# Tuning an antibody against a Conchiformibius steedae protein

The target is a carboxypeptidase regulatory-like domain-containing protein from Conchiformibius steedae.

Target sequence: MSLRLPRRAAVSSRYSGRGYIAGTGAGIVTVNGIPARRKIYLYDCASMRCVRSTWSAADGTYRLSHLDHRRDYLLLARDYKGEYEPVAYDFVRPKVDSG

Starting antibody Fv: VH: QVQLTESGPGLVAPSQSLSITCTVSGFSLTSYFVHWVRQPPGKGLEWLVVIFANGSAFYNSALKSRLSISKDNSKSQVFLKMNSLQTDDTAMYYCARLGEENYWGQGTTLTVSS VL: DIELTQSPATLSVTPGDSVSLSCRASQSVSTYLHWYQQKSHESPRLLIKYASTLDSGIPSRFSGSGSGTDFTLSINSVETEDFGMYFCQQSAGLPYTFGGGTKLEIK

Structure prediction before any mutation:
């Protein structure tokens, strides 16, 4: 049985807030170590609902903004061309801007 | 505390080569990119090149034939080289860490004059 | 390359006025657009990152909006320290590119 994850983000205020998840430097999206533009999906760990999606920039950086920072998320970066395996990061907690 | 500091020759004759060093502190070159950006006097900003954490690079295509970038992770130094200098390469040269937190060096002036 | 077109080229205002600066991208940059201030003989200073997020230490009179191709930097009640050059910059594509700038000057 294959597991299928939703890829369309549901709009809900319960996932909204002041938090962000960003990939910069060593945390960027890469393919075989080369920075790459990939579709990123963010899932609430508790419900497994897709709450956000974005494309990484050409240099592999990304930012997912306006997140409820009190939740843990699963981040999935996917090669929609099917050439490379997806990369997942579990239990990602958003940061809040100190500003 | 994150700092970037450029050092270069100041004055260089046309057709010669340039080498500018960016010395960084407060972060590892294995974790963050470094960008080079230049600004001719009284003009806007021109992005030149990035060196990625893994050492690969992407160059501004207009300058790619004359630019090279490298780094020494253990010395926290990034090196920019430019060949075949002309007077229109006269500019302030900045190194910068760009991203969620943004840090610029103070810049080093390059004047290309005979 | 993604071209950024800033307008107007110059804004002449009196302190206390509110102003908006425009940046338009030749193709979508999503929210990967950033705003800088630069005063004479200084390095650029980041104001707004990712279209609308204020950088740490930047006064709340600055705000940013937009996504895709059209972006705005707003300054509510300009102060004398705000005069100088303003640049937008995109990080969606390589090479990174900057707009030509808007000069904010005293009327």
């Amino acid at each position: 049985m294959s597991l299928r994850l939703p890829r369309r983000a549901a709009v809900s205020s319960r996932y909204s807030g002041r938090g962000y998840i960003a990939g910069t430097g060593a945390g960027i999206v890469t393919v075989n170590g080369i920075p790459a533009r990939r579709k990123i999906y963010l899932y609430d760990c508790a419900s497994m609902r897709c709450v956000r999606s974005t494309w990484s920039a050409a240099d592999g950086t990304y930012r997912l903004s306006h997140l409820d920072h009190r939740r843990d998320y699963l981040l999935l970066a996917r090669d929609y061309k099917g050439e490379y395996e997806p990369v997942a990061y579990d239990f990602v907690r958003p940061k809040v801007d100190s500003g | 505390q994150v700092q970037l500091t450029e050092s270069g020759p100041g004055l260089v004759a046309p057709s010669q080569s340039l080498s500018i060093t960016c010395t960084v502190s407060g972060f590892s070159l294995t974790s963050y990119f470094v960008h080079w950006v230049r600004q001719p006097p009284g003009k806007g900003l021109e992005w030149l090149v990035v060196i990625f954490a893994n050492g690969s690079a992407f160059y501004n295509s207009a300058l790619k034939s004359r630019l090279s970038i490298s780094k020494d992770n253990s010395k926290s130094q990034v090196f920019l080289k430019m060949n075949s200098l002309q007077t229109d390469d006269t500019a302030m040269y900045y190194c910068a860490r760009l991203g969620e937190e943004n840090y610029w060096g103070q810049g080093t002036t390059l004047t290309v004059s005979s | 390359d993604i071209e950024l077109t800033q307008s107007p080229a110059t804004l002449s205002v009196t302190p206390g006025d509110s102003v908006s600066l425009s940046c338009r991208a030749s193709q979508s940059v999503s929210t990967y657009l950033h705003w800088y201030q630069q005063k004479s003989h200084e390095s650029p200073r980041l104001l707004i990152k990712y279209a609308s997020t204020l950088d740490s230490g930047i006064p709340s009179r600055f705000s940013g909006s937009g996504s895709g191709t059209d972006f705005t930097l707003s300054i509510n009640s300009v102060e004398t320290e705000d005069f100088g050059m303003y640049f937008c910059q995109q990080s969606a594509g390589l090479p990174y590119t900057f707009g030509g700038g808007t000069k904010l000057e005293i009327k």

Binder residues are marked HC (heavy chain) or LC (light chain), unmarked residues are the target's, and numbering is sequential along each chain. All structures and outcomes here are computational predictions, not measured results.

The site spans strands and loops of the target. HC CDRs H1 and H2 meet the stretch from G25 to P35, CDR-H3 reaches Y20 and R63, and the LC loops cover W55 to R63. Each mutant is compared with the parent, the best design so far.

## HC E100D and LC Y32G

What comes of shortening an acid and deleting a ring? The calculation strongly disfavors this mutant, and cannot place it reliably on the target.

In the parent, HC E100 lies against Y20 and A22 and forms a salt bridge with R63. LC Y32 touches A57 and Y62 and hydrogen-bonds to the W55 backbone. Aspartate may fall short of R63, and glycine has no side chain to offer, so either change could be responsible.

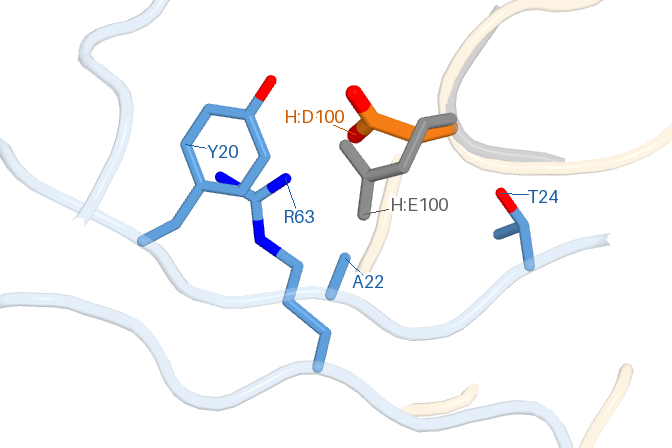
HC E100D, overlaid on the parent's pose, near target Y20, A22 and R63, with the old side chain gray, the new orange and target residues blue. Throughout, dashed lines are the polar contacts of just the one model drawn; some don't hold up in repeat predictions, and the text doesn't count them.

## LC Y32H and LC S56T

How does histidine fare at LC 32, paired with threonine in CDR-L2? The mutant badly underperforms in silico, and its binding mode is uncertain.

LC S56 only brushes the target's tail, making the smaller ring at LC 32 the likelier cause, though the changes are not separated.

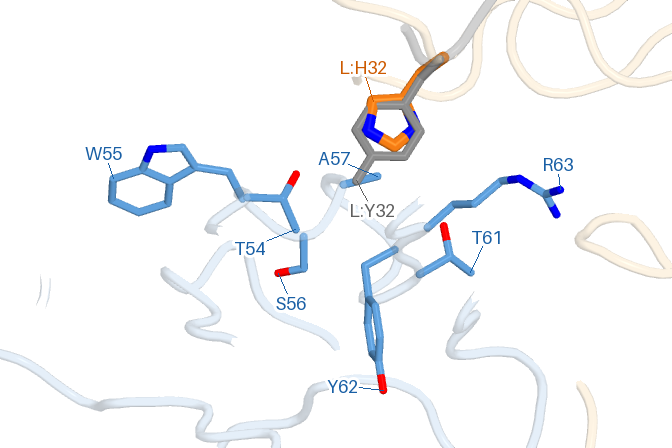
LC Y32H near target W55, A57 and Y62.

## HC S31L, HC F33H and LC A92W

What do these changes to CDRs H1 and L3 bring? They are predicted to stabilize the complex, and the mutant becomes the parent.

LC W92 keeps alanine's backbone hydrogen bond to A58, gains one to R37, and rests against R37, W55 and A57. A broad indole suits such arginine and aromatic surfaces. HC L31 preserves the backbone bond to A26, while HC H33 touches G25 but gives up I28, D59 and T61. Tryptophan is a plausible source of the gain, but is not tested alone.

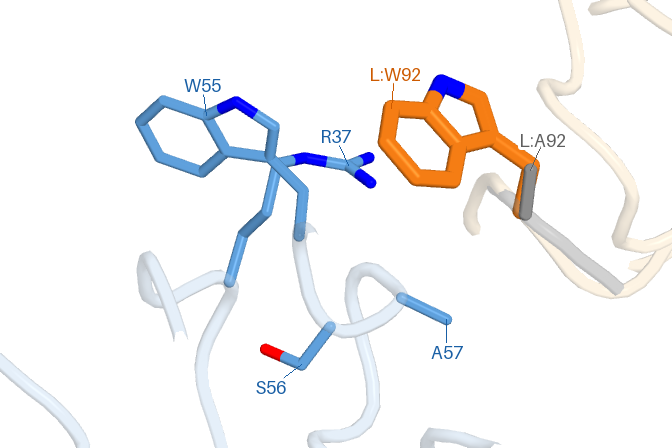
LC A92W near target R37, W55 and A57.

## LC Y32H and LC S91N

How does the same histidine do in this parent, alongside asparagine? The mutant is inferior by the score.

LC H32 still bonds to the W55 backbone and touches W55 and A57, but loses Y62. LC N91 settles against A57 and makes a backbone bond to A58, where serine hardly reached the target. Those gains may not repay the loss of tyrosine's larger ring.

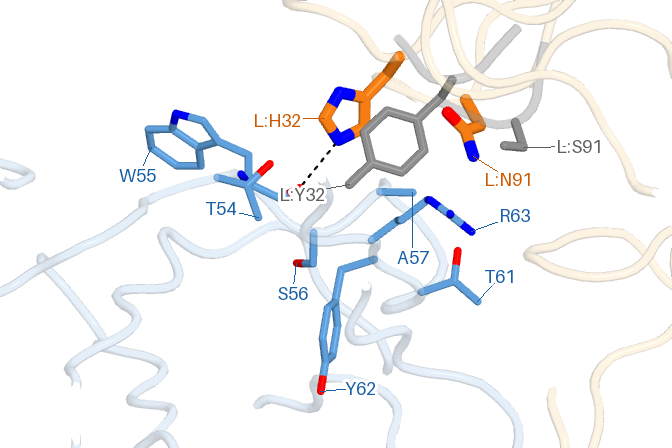
LC Y32H and LC S91N with target W55, A57 and Y62.

## HC F52V, LC Y50R and LC Y96L

What happens when three aromatics are replaced together? Affinity is expected to fall sharply, and no dependable complex emerges.

HC F52 had covered P35 and D59, LC Y50 had leaned on R63, and LC Y96 had hydrogen-bonded to D59. Valine is smaller, leucine cannot make that bond, and arginine probably repels R63.

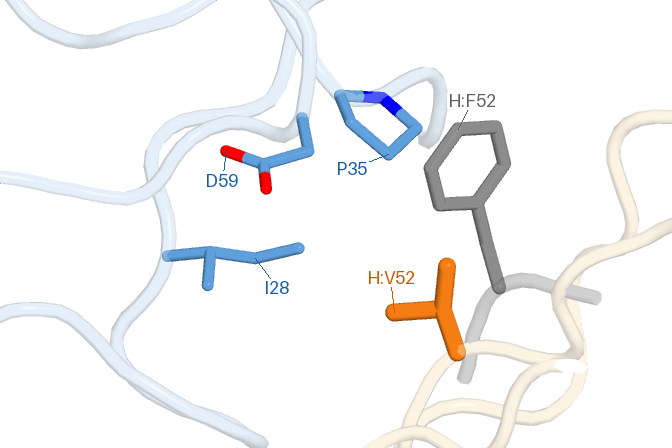
HC F52V near target I28, P35 and D59.

## HC F52M, HC A53K and LC S91F

What about flexible side chains in CDR-H2 and a ring in CDR-L3? The calculation disfavors the combination.

HC M52 retains P35 but loses D59. HC K53 bonds to the G25 backbone and reaches I28, while LC F91 only grazes the target. Nearby contacts shift, and HC L31 loses its bond to A26, suggesting a less snug fit.

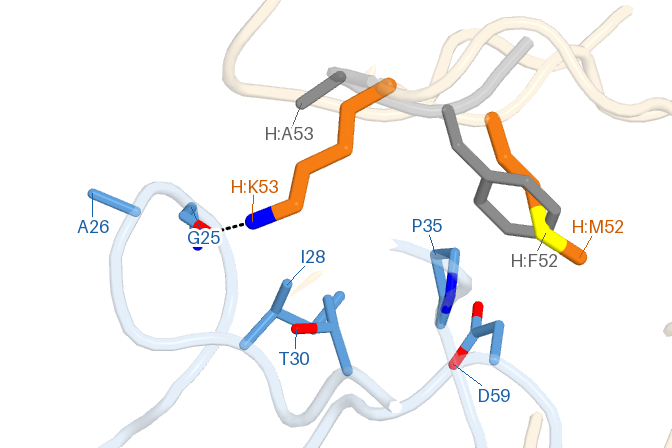
HC A53K and HC F52M near target G25, I28, P35 and D59.

## HC A53Y and LC Y50F

What follows from adding one tyrosine and trimming another? The mutant outperforms the parent in silico and takes its place.

Alanine at HC 53 touched only G25, whereas tyrosine spreads over G25, A26 and I28. Small target residues plausibly let a flat ring lie close. LC F50 still leans on R63 without a hydroxyl. Elsewhere, HC F52 gains I28 and LC Y32 bonds to the T61 backbone.

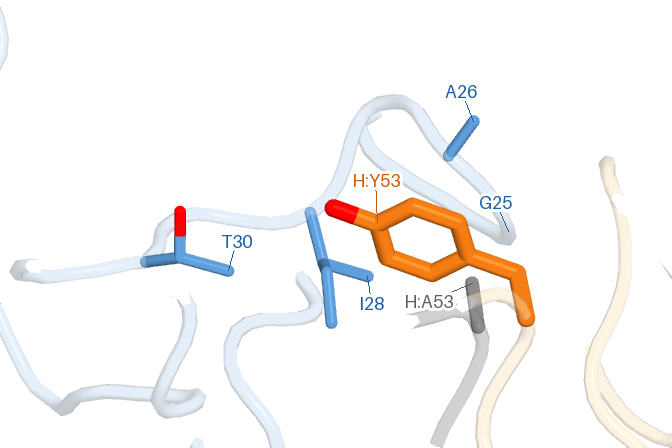
HC A53Y near target G25, A26 and I28.

## HC Y53A, LC F50Y and LC S91G

What if those changes are undone and LC 91 becomes glycine? This is predicted to destabilize the complex.

HC A53 makes no lasting contact, HC H33 loses G25, and HC F52 loses I28. LC 50 still meets R63 and LC 91 stays marginal, so the missing ring at HC 53 is the likeliest explanation.

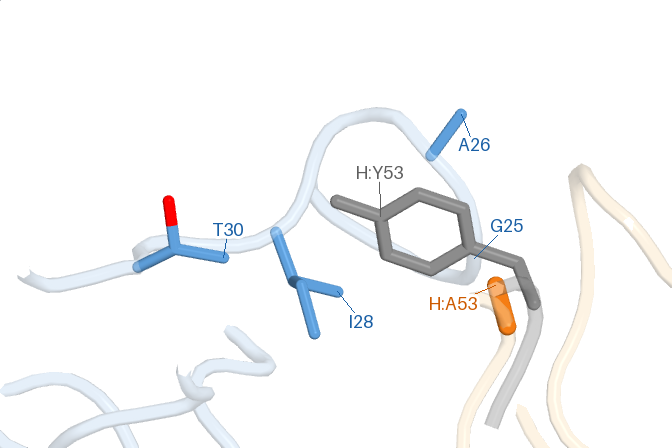
HC Y53A near target G25, A26 and I28.

## HC H33F and LC L54N

How does restoring phenylalanine, with asparagine in CDR-L2, compare? The score is about level, and the parent stays.

HC F33 touches G25 and I28, as histidine now does, and adds D59. However, HC F52 slips from I28, LC Y96 stops pressing against D59, and LC 54 loses its faint contact with S98. Gains and losses may cancel.

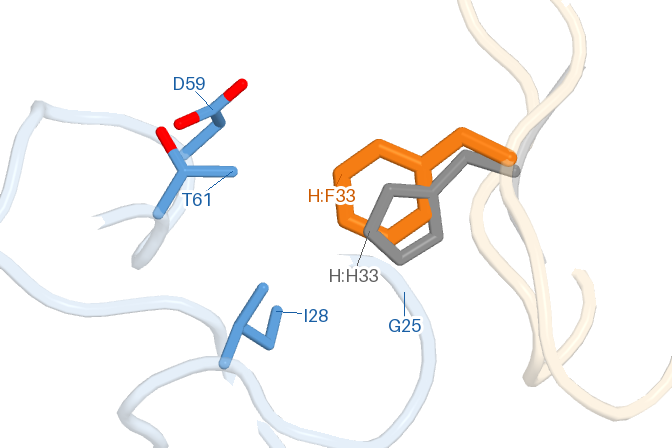
HC H33F near target G25, I28 and D59.

## HC E100Y and LC Y96D

What if an acid becomes tyrosine and a tyrosine becomes an acid? The mutant is far inferior by the score, with no trustworthy placement.

HC Y100 cannot form the salt bridge with R63. LC D96 would put a negative charge beside D59, replacing a hydrogen bond donor with probable repulsion.

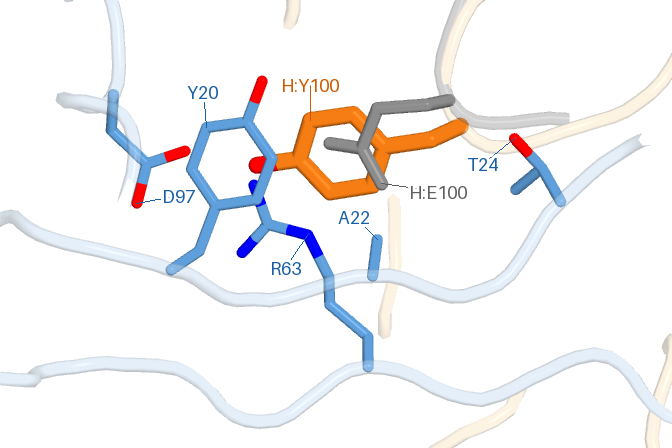
HC E100Y, overlaid on the parent's pose, near target Y20, R63 and D97.

## LC Y32F and LC W92I

How do phenylalanine and isoleucine serve in these LC loops? They are expected to reduce affinity greatly, and the model finds no convincing arrangement.

Phenylalanine lacks the hydroxyl available for bonding to the W55 and T61 backbone. Isoleucine is probably too compact to span R37, W55 and A57. This pair alone cannot show which matters more.

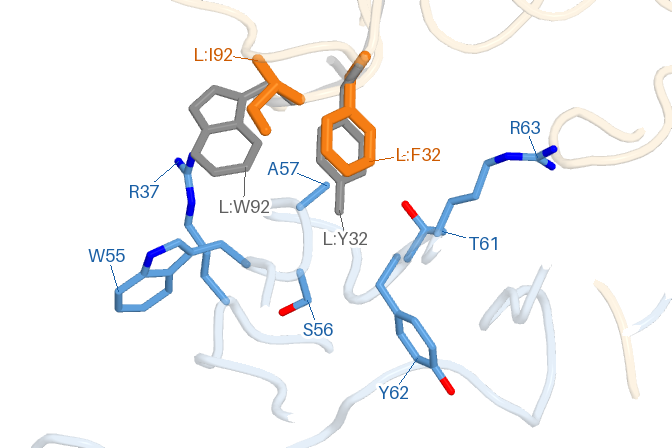
LC Y32F and LC W92I near target R37, W55, A57 and T61.

## LC A51V and LC S91G

What does valine in CDR-L2 do together with glycine in CDR-L3? The calculation favors this mutant, which becomes the parent.

LC 51 has no lasting target contact before or after, and LC 91 still only skims A57 and D59. The contacts do not explain the gain.

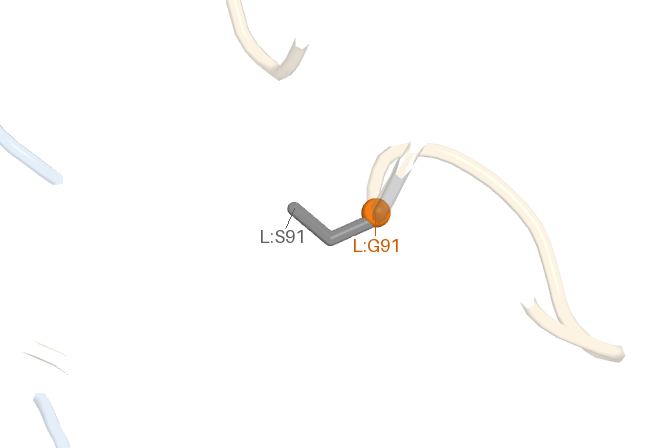
LC S91G, with no target residue close enough to draw.

## HC F52V and HC E100A

What is the effect of shrinking these HC side chains? The prediction is a severely destabilized complex of uncertain geometry.

Valine is unlikely to bridge I28, P35 and D59 as the ring does. Alanine removes the salt bridge to R63, and escaping the like charge of nearby D97 does not rescue the pair.

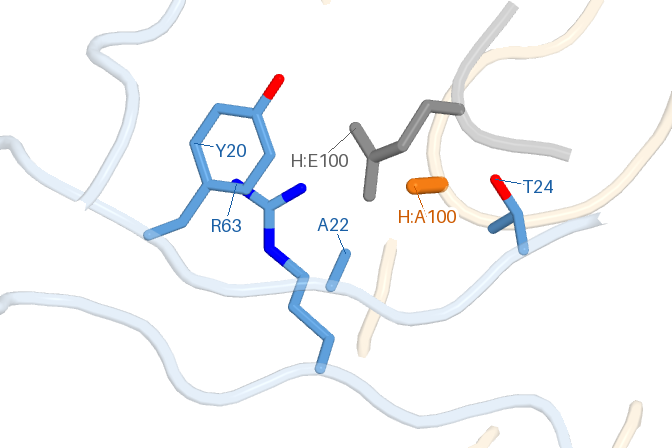
HC E100A near target Y20, A22 and R63.

## LC Y32L and LC L94I

Where do these aliphatic replacements lead? The mutant heavily underperforms in silico and cannot be positioned with confidence.

LC Y32 now lies along S56, A57, T61 and Y62, and leucine has neither its flat face nor its hydroxyl. Isoleucine's earlier branching might also disturb the fit of LC 94 against A58 and D59.

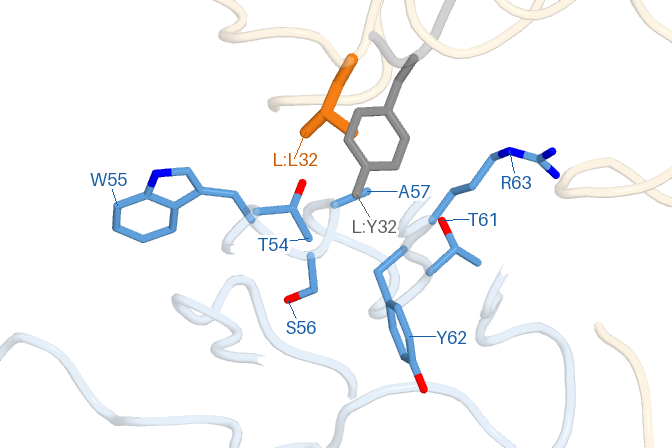
LC Y32L near target W55, A57, T61 and Y62.

## HC Y53M and LC G93A

How are methionine in CDR-H2 and an extra methyl in CDR-L3 received? They are strongly disfavored by the calculation.

HC M53 keeps G25 and I28 but loses A26. HC H33 abandons G25 and I28, moving its hydrogen bond from the G25 backbone to that of D59. The tyrosine may help organize this patch, although LC A93, still barely in contact, could strain its own loop.

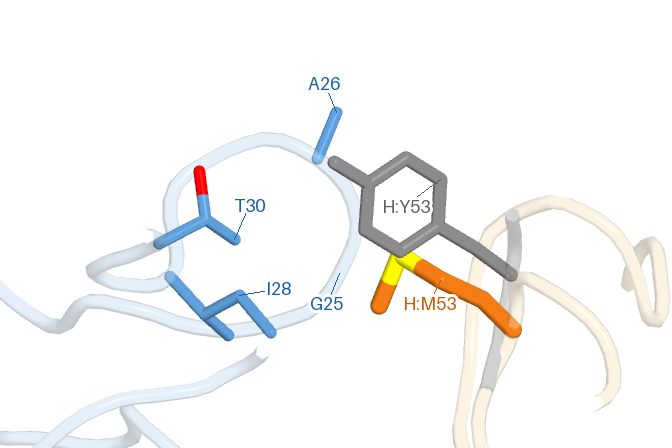
HC Y53M near target G25, A26 and I28.

## HC F52T and LC S56N

What do these small polar residues contribute? The pair is expected to reduce affinity.

HC T52 loses I28 and D59 and only brushes P35, while HC H33 loses its bond to G25. LC N56 gains a hydrogen bond to S98 and HC F58 meets P35, apparently too little to replace the ring.

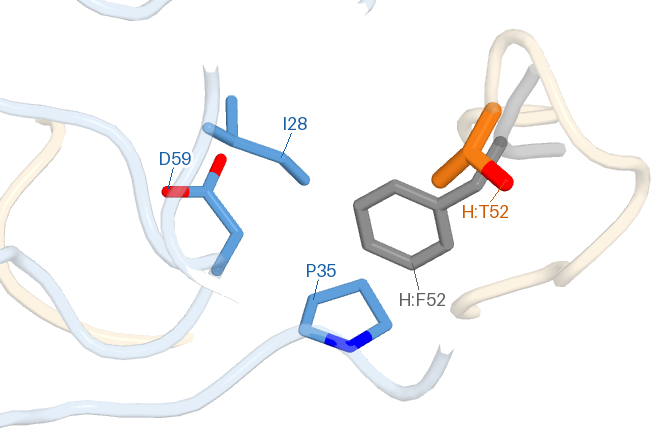
HC F52T near target I28, P35 and D59.

## HC Y32H and LC Y32F

What happens when position 32 changes in both chains? The calculation sees little difference, so the parent is kept.

HC 32 skims G25 either way. LC F32 loses the hydrogen bonds to W55 and T61 and the contact with S56, yet still covers A57, T61 and Y62. The ring thus seems more important than its hydroxyl. That points toward LC W92I in the earlier pairing with LC Y32F, though the parents differ.

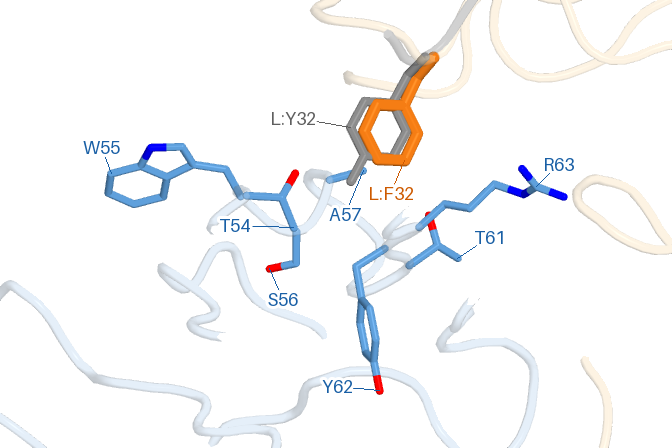
LC Y32F near target W55, A57, T61 and Y62.

## The resulting design and its site

The best design carries HC S31L, HC F33H, HC A53Y, LC Y50F, LC A51V, LC S91G and LC A92W. It is far superior to the start by the score, and its interface is modelled with confidence.

Final sequence: VH: QVQLTESGPGLVAPSQSLSITCTVSGFSLTLYHVHWVRQPPGKGLEWLVVIFYNGSAFYNSALKSRLSISKDNSKSQVFLKMNSLQTDDTAMYYCARLGEENYWGQGTTLTVSS VL: DIELTQSPATLSVTPGDSVSLSCRASQSVSTYLHWYQQKSHESPRLLIKFVSTLDSGIPSRFSGSGSGTDFTLSINSVETEDFGMYFCQQGWGLPYTFGGGTKLEIK

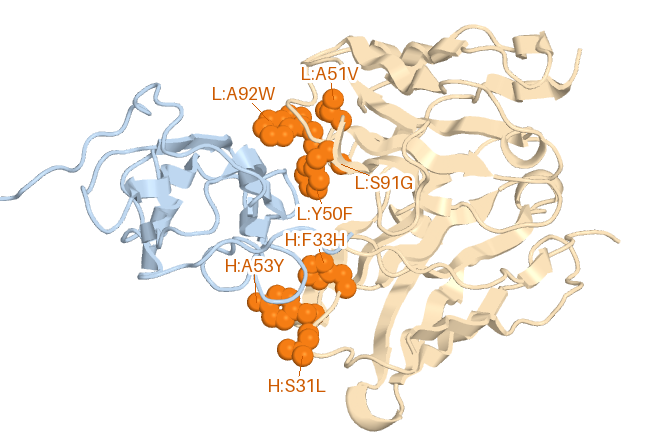
The final complex, with the target pale blue, the binder pale orange and changed side chains as orange spheres.

The predictions favor broad aromatic coverage of this target: tyrosine at HC 53 over G25, A26 and I28, phenylalanine at HC 52 across I28, P35 and D59, and tryptophan at LC 92 against R37, W55 and A57. LC 32 appears to need tyrosine or phenylalanine, and HC 33 seems to accept histidine or phenylalanine.

They also favor complementing the target's charges, with glutamate at HC 100 and an aromatic at LC 50 for R63, and tyrosine at LC 96 as a hydrogen bond donor to D59.

Because changes came in groups, these preferences remain inferences. They argue against shrinking the central rings, replacing HC E100, placing like charges beside R63 or D59, and giving up a well-seated aromatic for a peripheral hydrogen bond.